Interviewer: The target is a LysR family transcriptional regulator from Frankiaceae.

Target sequence: MELRQLRYFVAVAEHRHFGRAAQQLHIVQPAVSQQVQRLERELGLPLLDRTTRRVALTSAGERFLDHAREVIDAADRAQAAMRLLRAEAPAELRLGTTTGLGGHLARALDEFARRRPGVRVELSRLPEEERLARVSDGDLHAAFVRRRADAAVPRGLVMADVLTDPLVAALPQDATTPRRRTVRLAELAPLSIRLPERQANPLLVDAVTQACRQAGFEPRFAPAGDDQDTLALIAAGRSSWTVFFSPKAELLERQGLPGVAFRRIAAPRITIVTALVYRRAGGHPAVGDLADAVRATCPPLTSSDLARPALS

Starting binder sequence: MKKSSKNSKSKKELYELLEKMFEKHKASSTLRRIIIKYLESGEYIEALVLILEFKDDPLIREFMRIMNKM

Predicted structure:
């Protein structure tokens, strides 16, 4: 029984697809299938049900999956311990972050921990200007920043775009509000949008304004307070809307706020690019693995996000 | 300053629920540390948005219910 056989089996079980597992493992699909078949022969039981076009676990496969993960984790811990004994490499990666990454951050950190189990991530929640300054001077090894696609990269830094996060609308709801999960941006034209002053968040205000113009209207701005006050005004006045990044919108929706609905925005979407920033030279050796982990766990950037789908 | 036994009991309940979630979903040691760090620093919103990734609606609702008592 070989560790690569366990890793291949776990990859197939998690993706439920040999091709996707092979792609993650950076090998050809026949190699994955062959190694899993060898594992099954050695164990004397099928772990995968191949009688359909979709991959499924057998009952033996479900039981074995937990054991395979434990073996892989033990092997990874042993390697991490040896990396720490080599002592000269930094065991800590200092990462600046922003609010609203939620599930994207969770998936990225989980994947990074799998790739680099000997490296501890230390998060700092800082204003964006401070994050950039601390990356430049070395206090942070990397930081997440939100940017325009065309923004200039500060000298000596790399900005690697890692995800696009569409904004979610919070809008008035009553019994006549459609129950669909998506709203066309032009439908919001009669309402004022509650945003901070442009000087406080030019990226957000400009992204909203540009999308509204693409949809054929000029946004009318209304003041925003904190999230609770803003949502209360939306519910009570029924004359305004606002936007949130999707992880925060999901949280607020679960709270069940009366008179407010959360809807994905279409035609066009309003999107903000999140980038990982790090120094071009003299940085942490694991920053590249962190960038790769974020890309592997987040939706890819595509040109189709710019073309607006014909369906809403 | 909040030094009530109610907050201590709710905090204990919260960490017991977290342990259950971490074991059920096989959360990495990195993710566990970061969620705990956010909770200990009072960054409850940031902890909650990380916990949403487990996509376990019953446990998430219970977590939010306990948080509302704090």
């Amino acid at each position: 029984m070989e560790l690569r056989q366990l890793r291949y089996f776990v990859a197939v079980a998690e993706h439920r697809h040999f091709g996707r597992a092979a792609q993650q493992l950076h090998i050809v699909q026949p190699a994955v299938s062959q190694q899993v078949q060898r594992l099954e022969r050695e164990l004397g039981l099928p772990l995968l049900d191949r009688t359909t076009r979709r991959v499924a676990l057998t009952s033996a496969g479900e039981r074995f999956l937990d054991h395979a993960r434990e073996v892989i984790d033990a092997a990874d811990r042993a390697q991490a311990a040896m990396r720490l004994l080599r002592a000269e490499a930094p065991a800590e990666l200092r990462l600046g972050t922003t609010t609203g990454l939620g599930g994207h951050l969770a998936r990225a950190l989980d994947e990074f921990a799998r790739r680099r189990p000997g490296v501890r991530v230390e998060l700092s929640r800082l204003p964006e200007e401070e994050r950039l300054a601390r990356v430049s001077d070395g206090d942070l090894h990397a930081a997440f920043v939100r940017r325009r696609a065309d923004a200039a990269v500060p000298r000596g830094l790399v900005m690697a775009d890692v995800l696009t996060d569409p904004l979610v609308a919070a809008l008035p709801q009553d019994a006549t509000t459609p129950r669909r999960r998506t709203v066309r941006l032009a439908e919001l034209a009669p309402l004022s949008i509650r945003l901070p002053e442009r000087q406080a968040n030019p990226l957000l205000v400009d992204a909203v304004t540009q999308a509204c113009r693409q949809a054929g209207f000029e946004p009318r701005f209304a003041p925003a307070g904190d999230d609770q006050d803003t949502l209360a005004l939306i519910a009570a006045g029924r004359s305004s809307w606002t936007v949130f990044f999707s992880p925060k919108a999901e949280l607020l929706e679960r709270q069940g706020l009366p008179g407010v609905a959360f809807r994905r925005i279409a035609a066009p979407r309003i999107t903000i690019v999140t980038a990982l920033v790090y120094r071009r030279a003299g940085g942490h050796p694991a920053v590249g693995d962190l960038a790769d982990a974020v890309r592997a766990t987040c939706p890819p950037l595509t040109s189709s996000d710019l073309a607006r789908p014909a369906l809403s | 300053m909040k030094k009530s036994s109610k907050n201590s009991k709710s905090k204990k309940e919260l960490y017991e629920l977290l342990e259950k979630m971490f074991e059920k979903h096989k959360a990495s040691s990195t993710l566990r540390r970061i969620i705990i760090k956010y909770l200990e620093s009072g960054e409850y919103i940031e902890a909650l948005v990380l916990i949403l990734e487990f996509k376990d609606d019953p446990l998430i609702r219970e977590f939010m219910r306990i948080m509302n008592k704090m």

Designer: None of these binders has been made or tested, so every structure and binding effect is a prediction.

Interviewer: Binder Glu53, in helix 3, touches target Gly103 and Ala106 and forms a salt bridge with Arg107. Should we expect the replacement Glu53Asp to improve binding?

Designer: No, expect no meaningful change. Aspartate no longer reaches Ala106 but keeps the salt bridge, which may matter more. The starting design remains the template, our best so far.

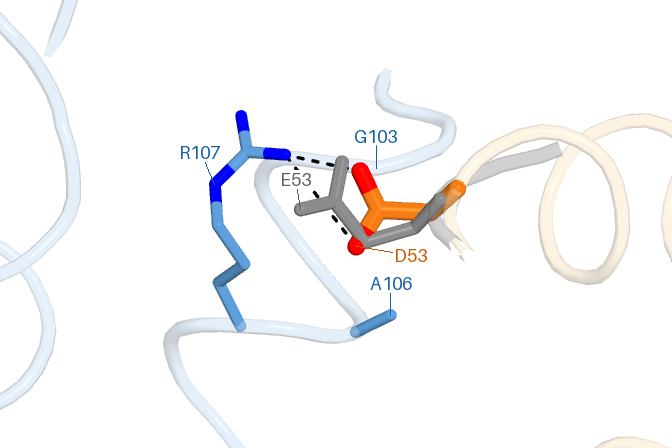
Glu53Asp beside target Gly103, Ala106 and Arg107, with the old side chain gray, the new one orange and the target blue. Only one of the repeated predictions is pictured each time, with dashes for its possible hydrogen bonds; the description keeps to bonds found in a majority of the models.

Interviewer: Lys26, in a binder loop, has no lasting target contact. Is Lys26Arg a poorer binder than the template?

Designer: No, it is predicted to be equivalent. Arginine keeps the charge and finds no partner either. Lys26 stays.

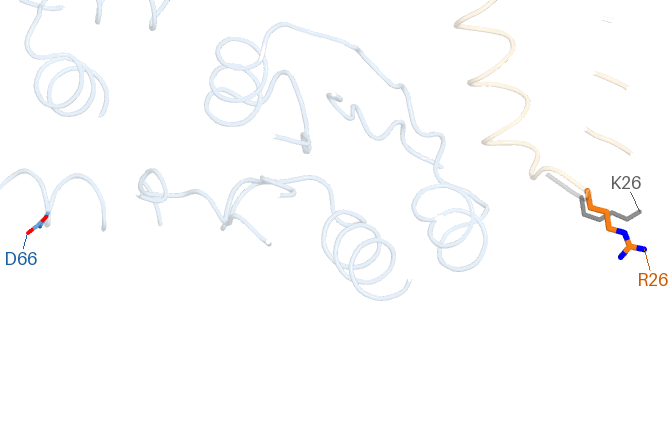
Lys26Arg, shown with target Asp66.

Interviewer: Glu46, in binder helix 3, rests against target Thr99 and Arg125. How would Glu46Tyr change engagement?

Designer: It is predicted to weaken it, so Glu46 stays. The variant has no reliable placement on the target. Perhaps a bulky, neutral ring suits this polar spot poorly.

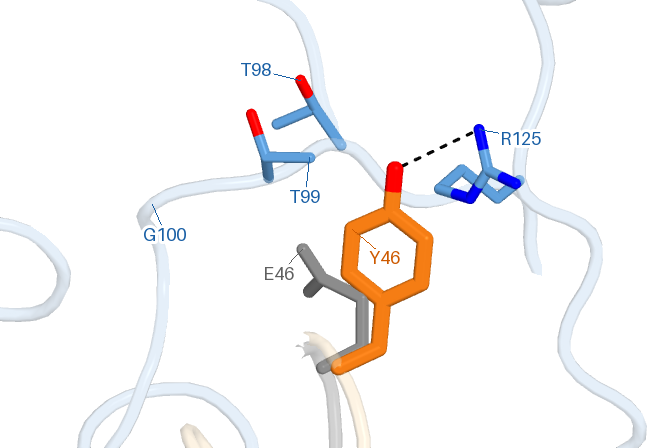
Glu46Tyr with target Thr98, Thr99, Gly100 and Arg125.

Interviewer: In binder helix 3, Ile45 touches target Leu251, while Leu52 touches Glu250, Leu251 and Arg254. What is your verdict on Ile45Val + Leu52Pro?

Designer: Neutral; predicted binding is flat. The binder shifts, bringing Val45 against target Lys248 and Pro52 against Gly103, while binder Glu46 bonds to Gly100 and Lys248. Those gains may offset packing lost elsewhere. Neither replacement is kept.

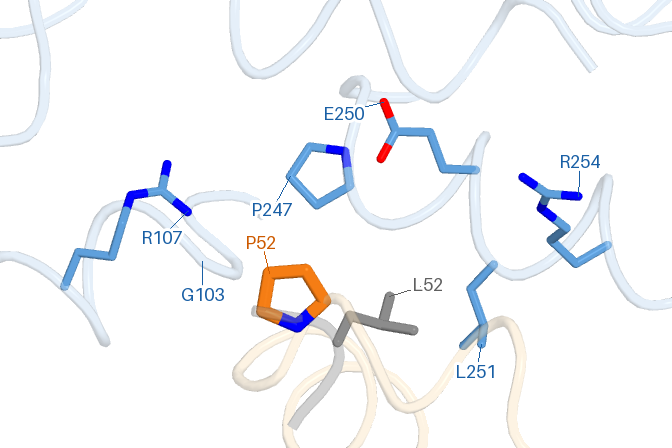
Leu52Pro with target Gly103, Arg107, Pro247, Glu250, Leu251 and Arg254.

Interviewer: Would Leu52Met, at that same patch around target Leu251, bind weaker or stronger?

Designer: Probably neither; the predictions are roughly equal. Methionine, similarly sized and nonpolar, covers the same residues. Leu52 stays.

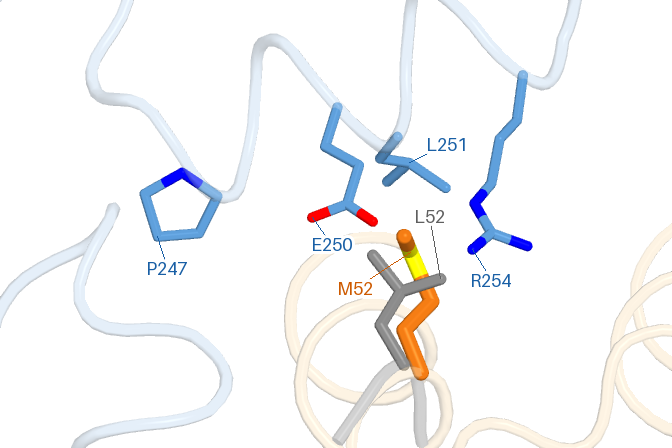
Leu52Met with target Pro247, Glu250, Leu251 and Arg254.

Interviewer: Val49, in binder helix 3, sits against target Gly102, Pro247 and Leu251. Should we expect Val49Glu to help?

Designer: Yes, improvement is expected, and this becomes the template. Glutamate gives up that packing but forms a salt bridge with target Lys248. Reaching the lysine plausibly outweighs the loss.

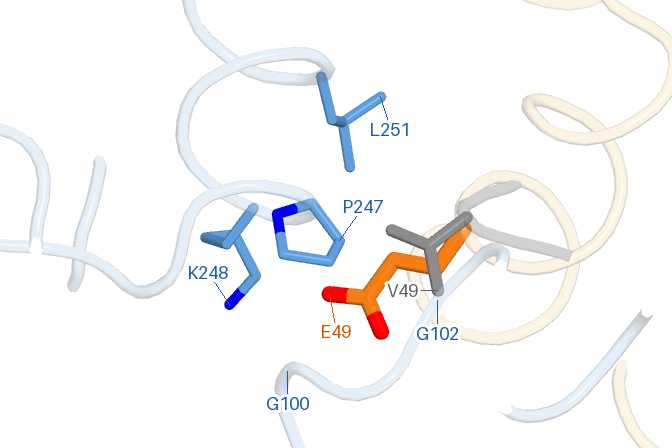
Val49Glu with target Gly100, Gly102, Pro247, Lys248 and Leu251.

Interviewer: Binder loop residue Lys55 has no persistent target contact in this template. Is Lys55Leu a poorer binder?

Designer: Yes, much poorer in the prediction, with no dependable binding position. The contacts don't explain why. Lys55 stays.

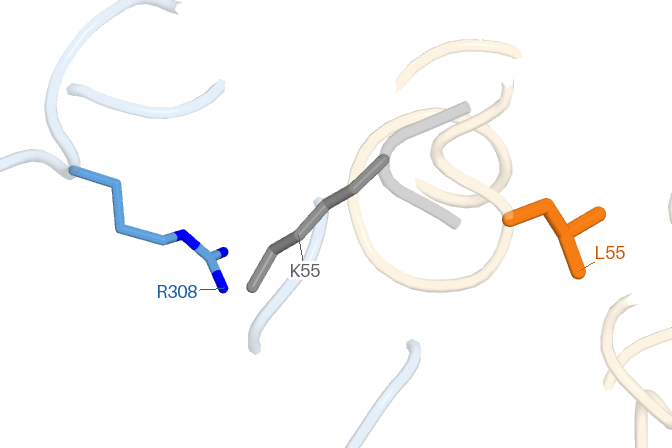
Lys55Leu overlaid on the template's pose, with target Arg308.

Interviewer: Binder Glu49 pairs with target Lys248. What would Glu49Asn do to engagement?

Designer: It is expected to weaken it. Asparagine touches target Gly102 instead, and binder Glu46 also loses a salt bridge to Arg125. Shorter and uncharged, asparagine seems to offer little in exchange for the lysine pairing. Glu49 stays.

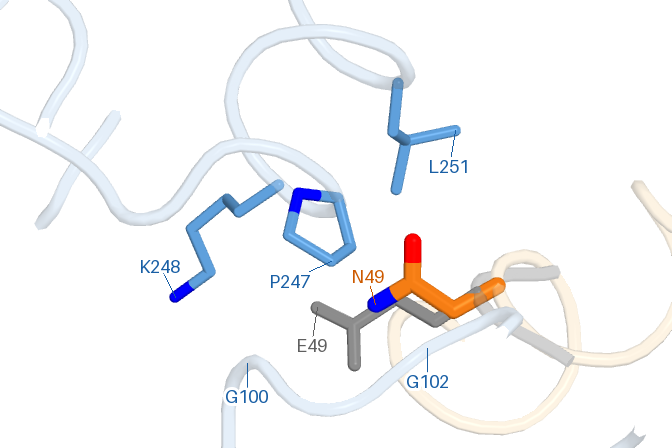
Glu49Asn with target Gly100, Gly102, Pro247, Lys248 and Leu251.

Interviewer: Leu50, in binder helix 3, lies against target Leu105 and Ala106. How do you judge Leu50Met?

Designer: Favourable; predicted binding goes up, and Met50 joins the template. It touches the same residues, while binder Ile45 regains contact with target Leu251. The flexible, unbranched chain may let the helix settle better.

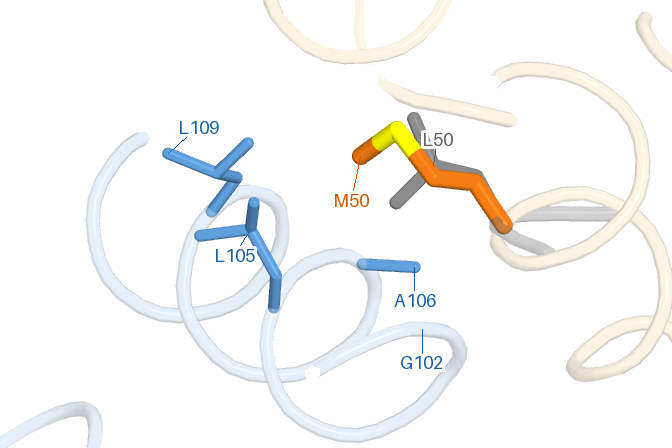
Leu50Met with target Gly102, Leu105, Ala106 and Leu109.

Interviewer: Leu31, in binder helix 2, touches target Ala106 and Asp110, and Ile60, in helix 4, touches Arg254. Would Leu31Phe + Ile60Tyr bind weaker or stronger?

Designer: Far weaker, most likely, and no convincing complex is predicted. Either aromatic ring might crowd the interface, but this round cannot separate them. Both are dropped.

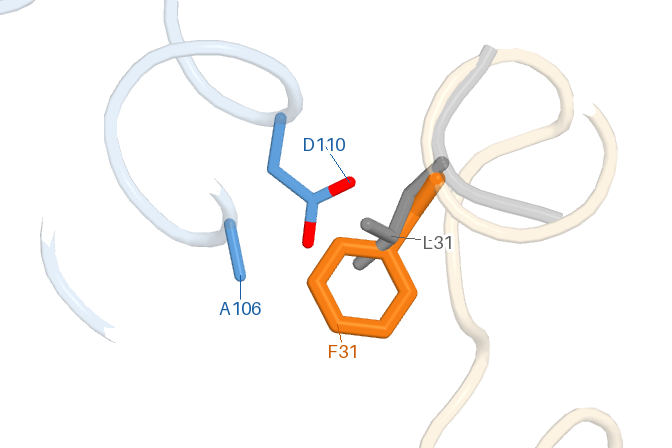
Leu31Phe overlaid on the template's pose, with target Ala106 and Asp110.

Interviewer: Binder loop residue Ser28 hydrogen-bonds to target Asp110 through side chain and backbone. Arg33, in helix 2, lies against target Arg120 despite their like charges, bonds to Val121's backbone and pairs with Glu122. Should Ser28Pro + Arg33Glu bring improvement?

Designer: No, expect a steep decline. Proline still touches Asp110 but has neither a hydroxyl nor a backbone NH to donate. Glu33 only grazes Arg120 and loses the other interactions. Either loss could be responsible, and the template stands.

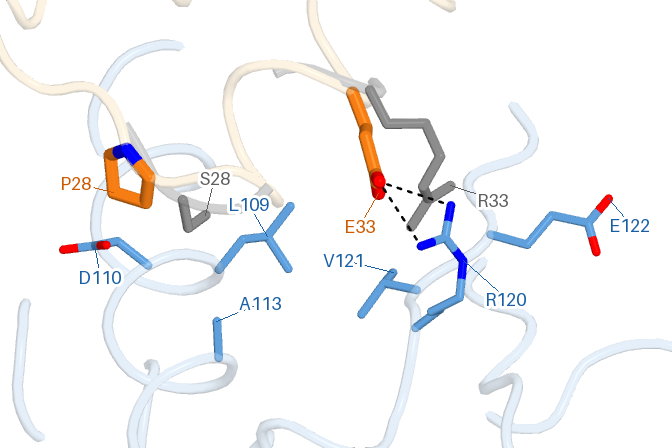
Ser28Pro + Arg33Glu with target Leu109, Asp110, Ala113, Arg120, Val121 and Glu122.

Interviewer: Binder Ile45 leans on target Leu251. Is Ile45Glu a poorer binder?

Designer: No, the two are predicted to be comparable. Glutamate trades that nonpolar contact for a salt bridge with target Lys248, apparently an even exchange. Ile45 stays.

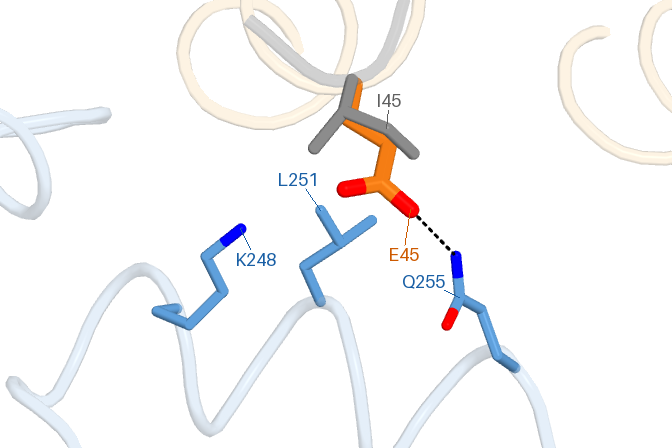
Ile45Glu with target Lys248, Leu251 and Gln255.

Interviewer: Ile34, in binder helix 2, touches target Leu109 and Leu123. In this template, Glu49 makes a backbone hydrogen bond with target Gly103. How would Ile34Val + Glu49Met affect engagement?

Designer: It is predicted to strengthen it greatly, and both enter the template. Val34 still touches those leucines, while Met49 spreads across target Gly100, Pro247, Lys248 and Leu251. Binder Thr30 also reaches target Leu109, and Lys37 bonds to Leu123's backbone. Methionine's reach and valine's smaller size could each improve the fit, so neither gets sole credit.

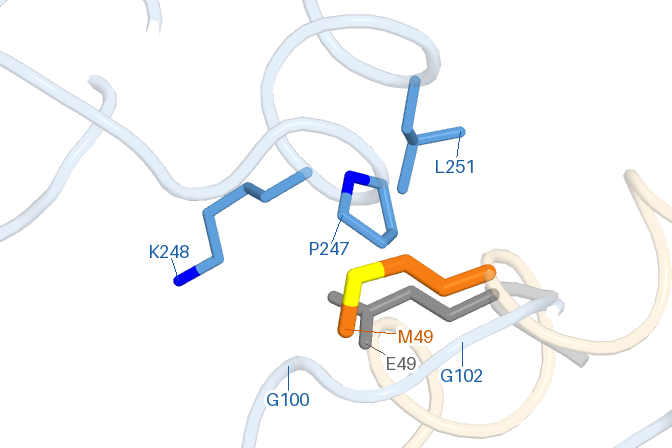
Glu49Met with target Gly100, Gly102, Pro247, Lys248 and Leu251.

Interviewer: With binder Val34 against target Leu109 and Leu123, what is the verdict on Val34Leu?

Designer: Unfavourable; predicted binding falls sharply. Leucine additionally reaches target Leu105, but binder Ser28 loses its packing and backbone hydrogen bond with Asp110. Leucine branches farther out than valine or isoleucine, and may nudge the neighbouring loop away. Val34 stays.

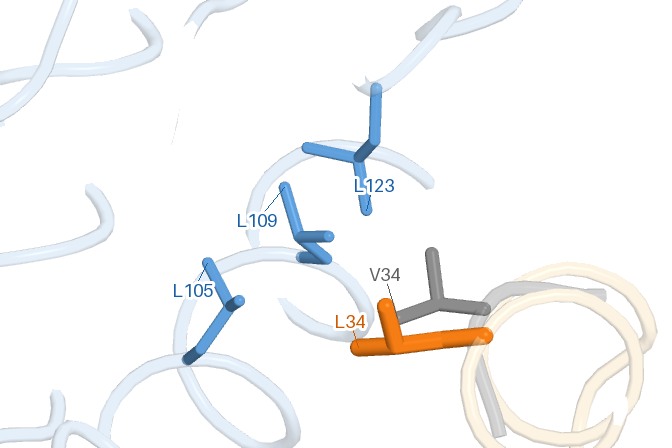
Val34Leu with target Leu105, Leu109 and Leu123.

Interviewer: Thr30, in binder helix 2, touches target Leu109 and Val121, and Met49 covers the patch around Pro247. Would Thr30Leu + Met49Glu bind weaker or stronger?

Designer: Much weaker, by the prediction. Leu30 adds contact with target Ala113, but Glu49 merely rests against Lys248, without a salt bridge, and binder Glu46 loses its hydrogen bond to Gly100. Losing methionine's coverage is a plausible cause, though the bulkier Leu30 may contribute. Neither is kept.

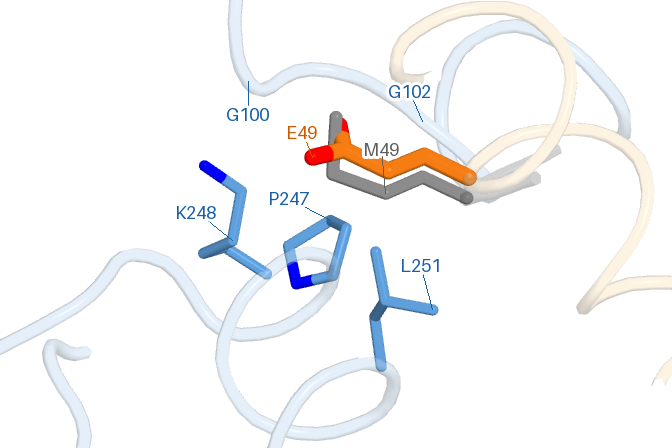
Met49Glu with target Gly100, Gly102, Pro247, Lys248 and Leu251.

Interviewer: Binder Leu31 sits against target Ala106 and Asp110, while Glu46 touches Thr99 and bonds to Gly100's backbone. Should we expect Leu31Thr + Glu46Asp to help?

Designer: No, expect a large decline. Thr31 hydrogen-bonds to Asp110 but leaves Ala106, and Asp46 keeps the glutamate's contacts while adding a hydrogen bond to Thr99. Binder Ser28 again loses its packing and backbone bond with Asp110. The new bonds seem not to repay those losses, though either replacement could be the cause. Both are dropped.

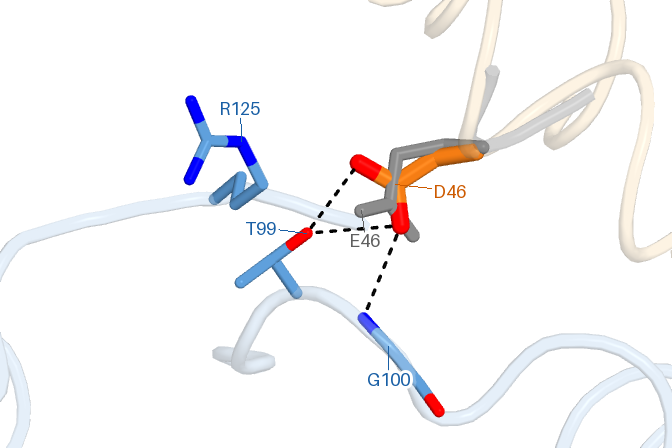
Glu46Asp with target Thr99, Gly100 and Arg125.

Interviewer: Which design comes out best overall?

Designer: The one carrying Ile34Val + Val49Met + Leu50Met. It is predicted to bind far better than the starting design, with a confidently modelled interface.

Final binder sequence: MKKSSKNSKSKKELYELLEKMFEKHKASSTLRRVIIKYLESGEYIEALMMILEFKDDPLIREFMRIMNKM

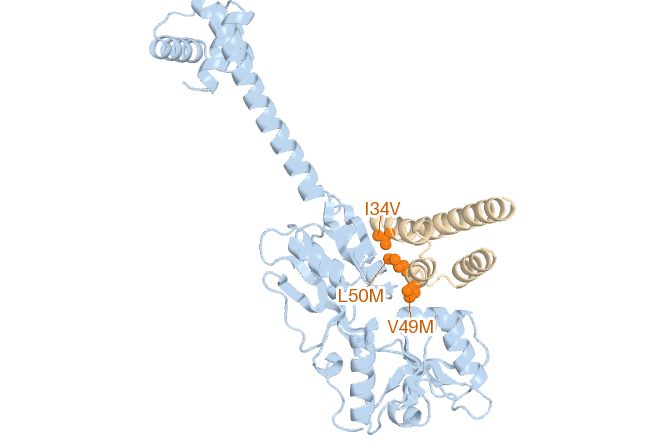
The final complex, with the target pale blue, the binder pale orange and side chains that differ from the start as orange spheres.

Interviewer: What does this target want from a binder?

Designer: The predictions favor a nonpolar centre with carefully matched shapes. On the binder, that means compact valine at 34 against target Leu109 and Leu123, leucine at 31 over Ala106, and methionine at 50 over Leu105 and Ala106. The best design also has methionine at 49, spanning Gly100 to Leu251, although glutamate there outperforms valine and asparagine.

Around that centre, the favored design uses polar side chains. Binder Ser28 hydrogen-bonds to target Asp110, while Arg33, Lys37 and Glu46 bond to the target's backbone. Binder Glu43, Glu53 and Asp57 pair with target Arg125, Arg107 and Arg254, respectively. Binder positions 26, 45, 52 and 53 tolerate the replacements tried.

The predictions argue against leucine at 34 or 55, tyrosine at 46 and asparagine at 49. Aromatics at 31 and 60 are suspect, but only as a pair. Above all, they warn against disturbing binder Ser28's hold on target Asp110, which loosens in several steep declines even as new contacts appear elsewhere.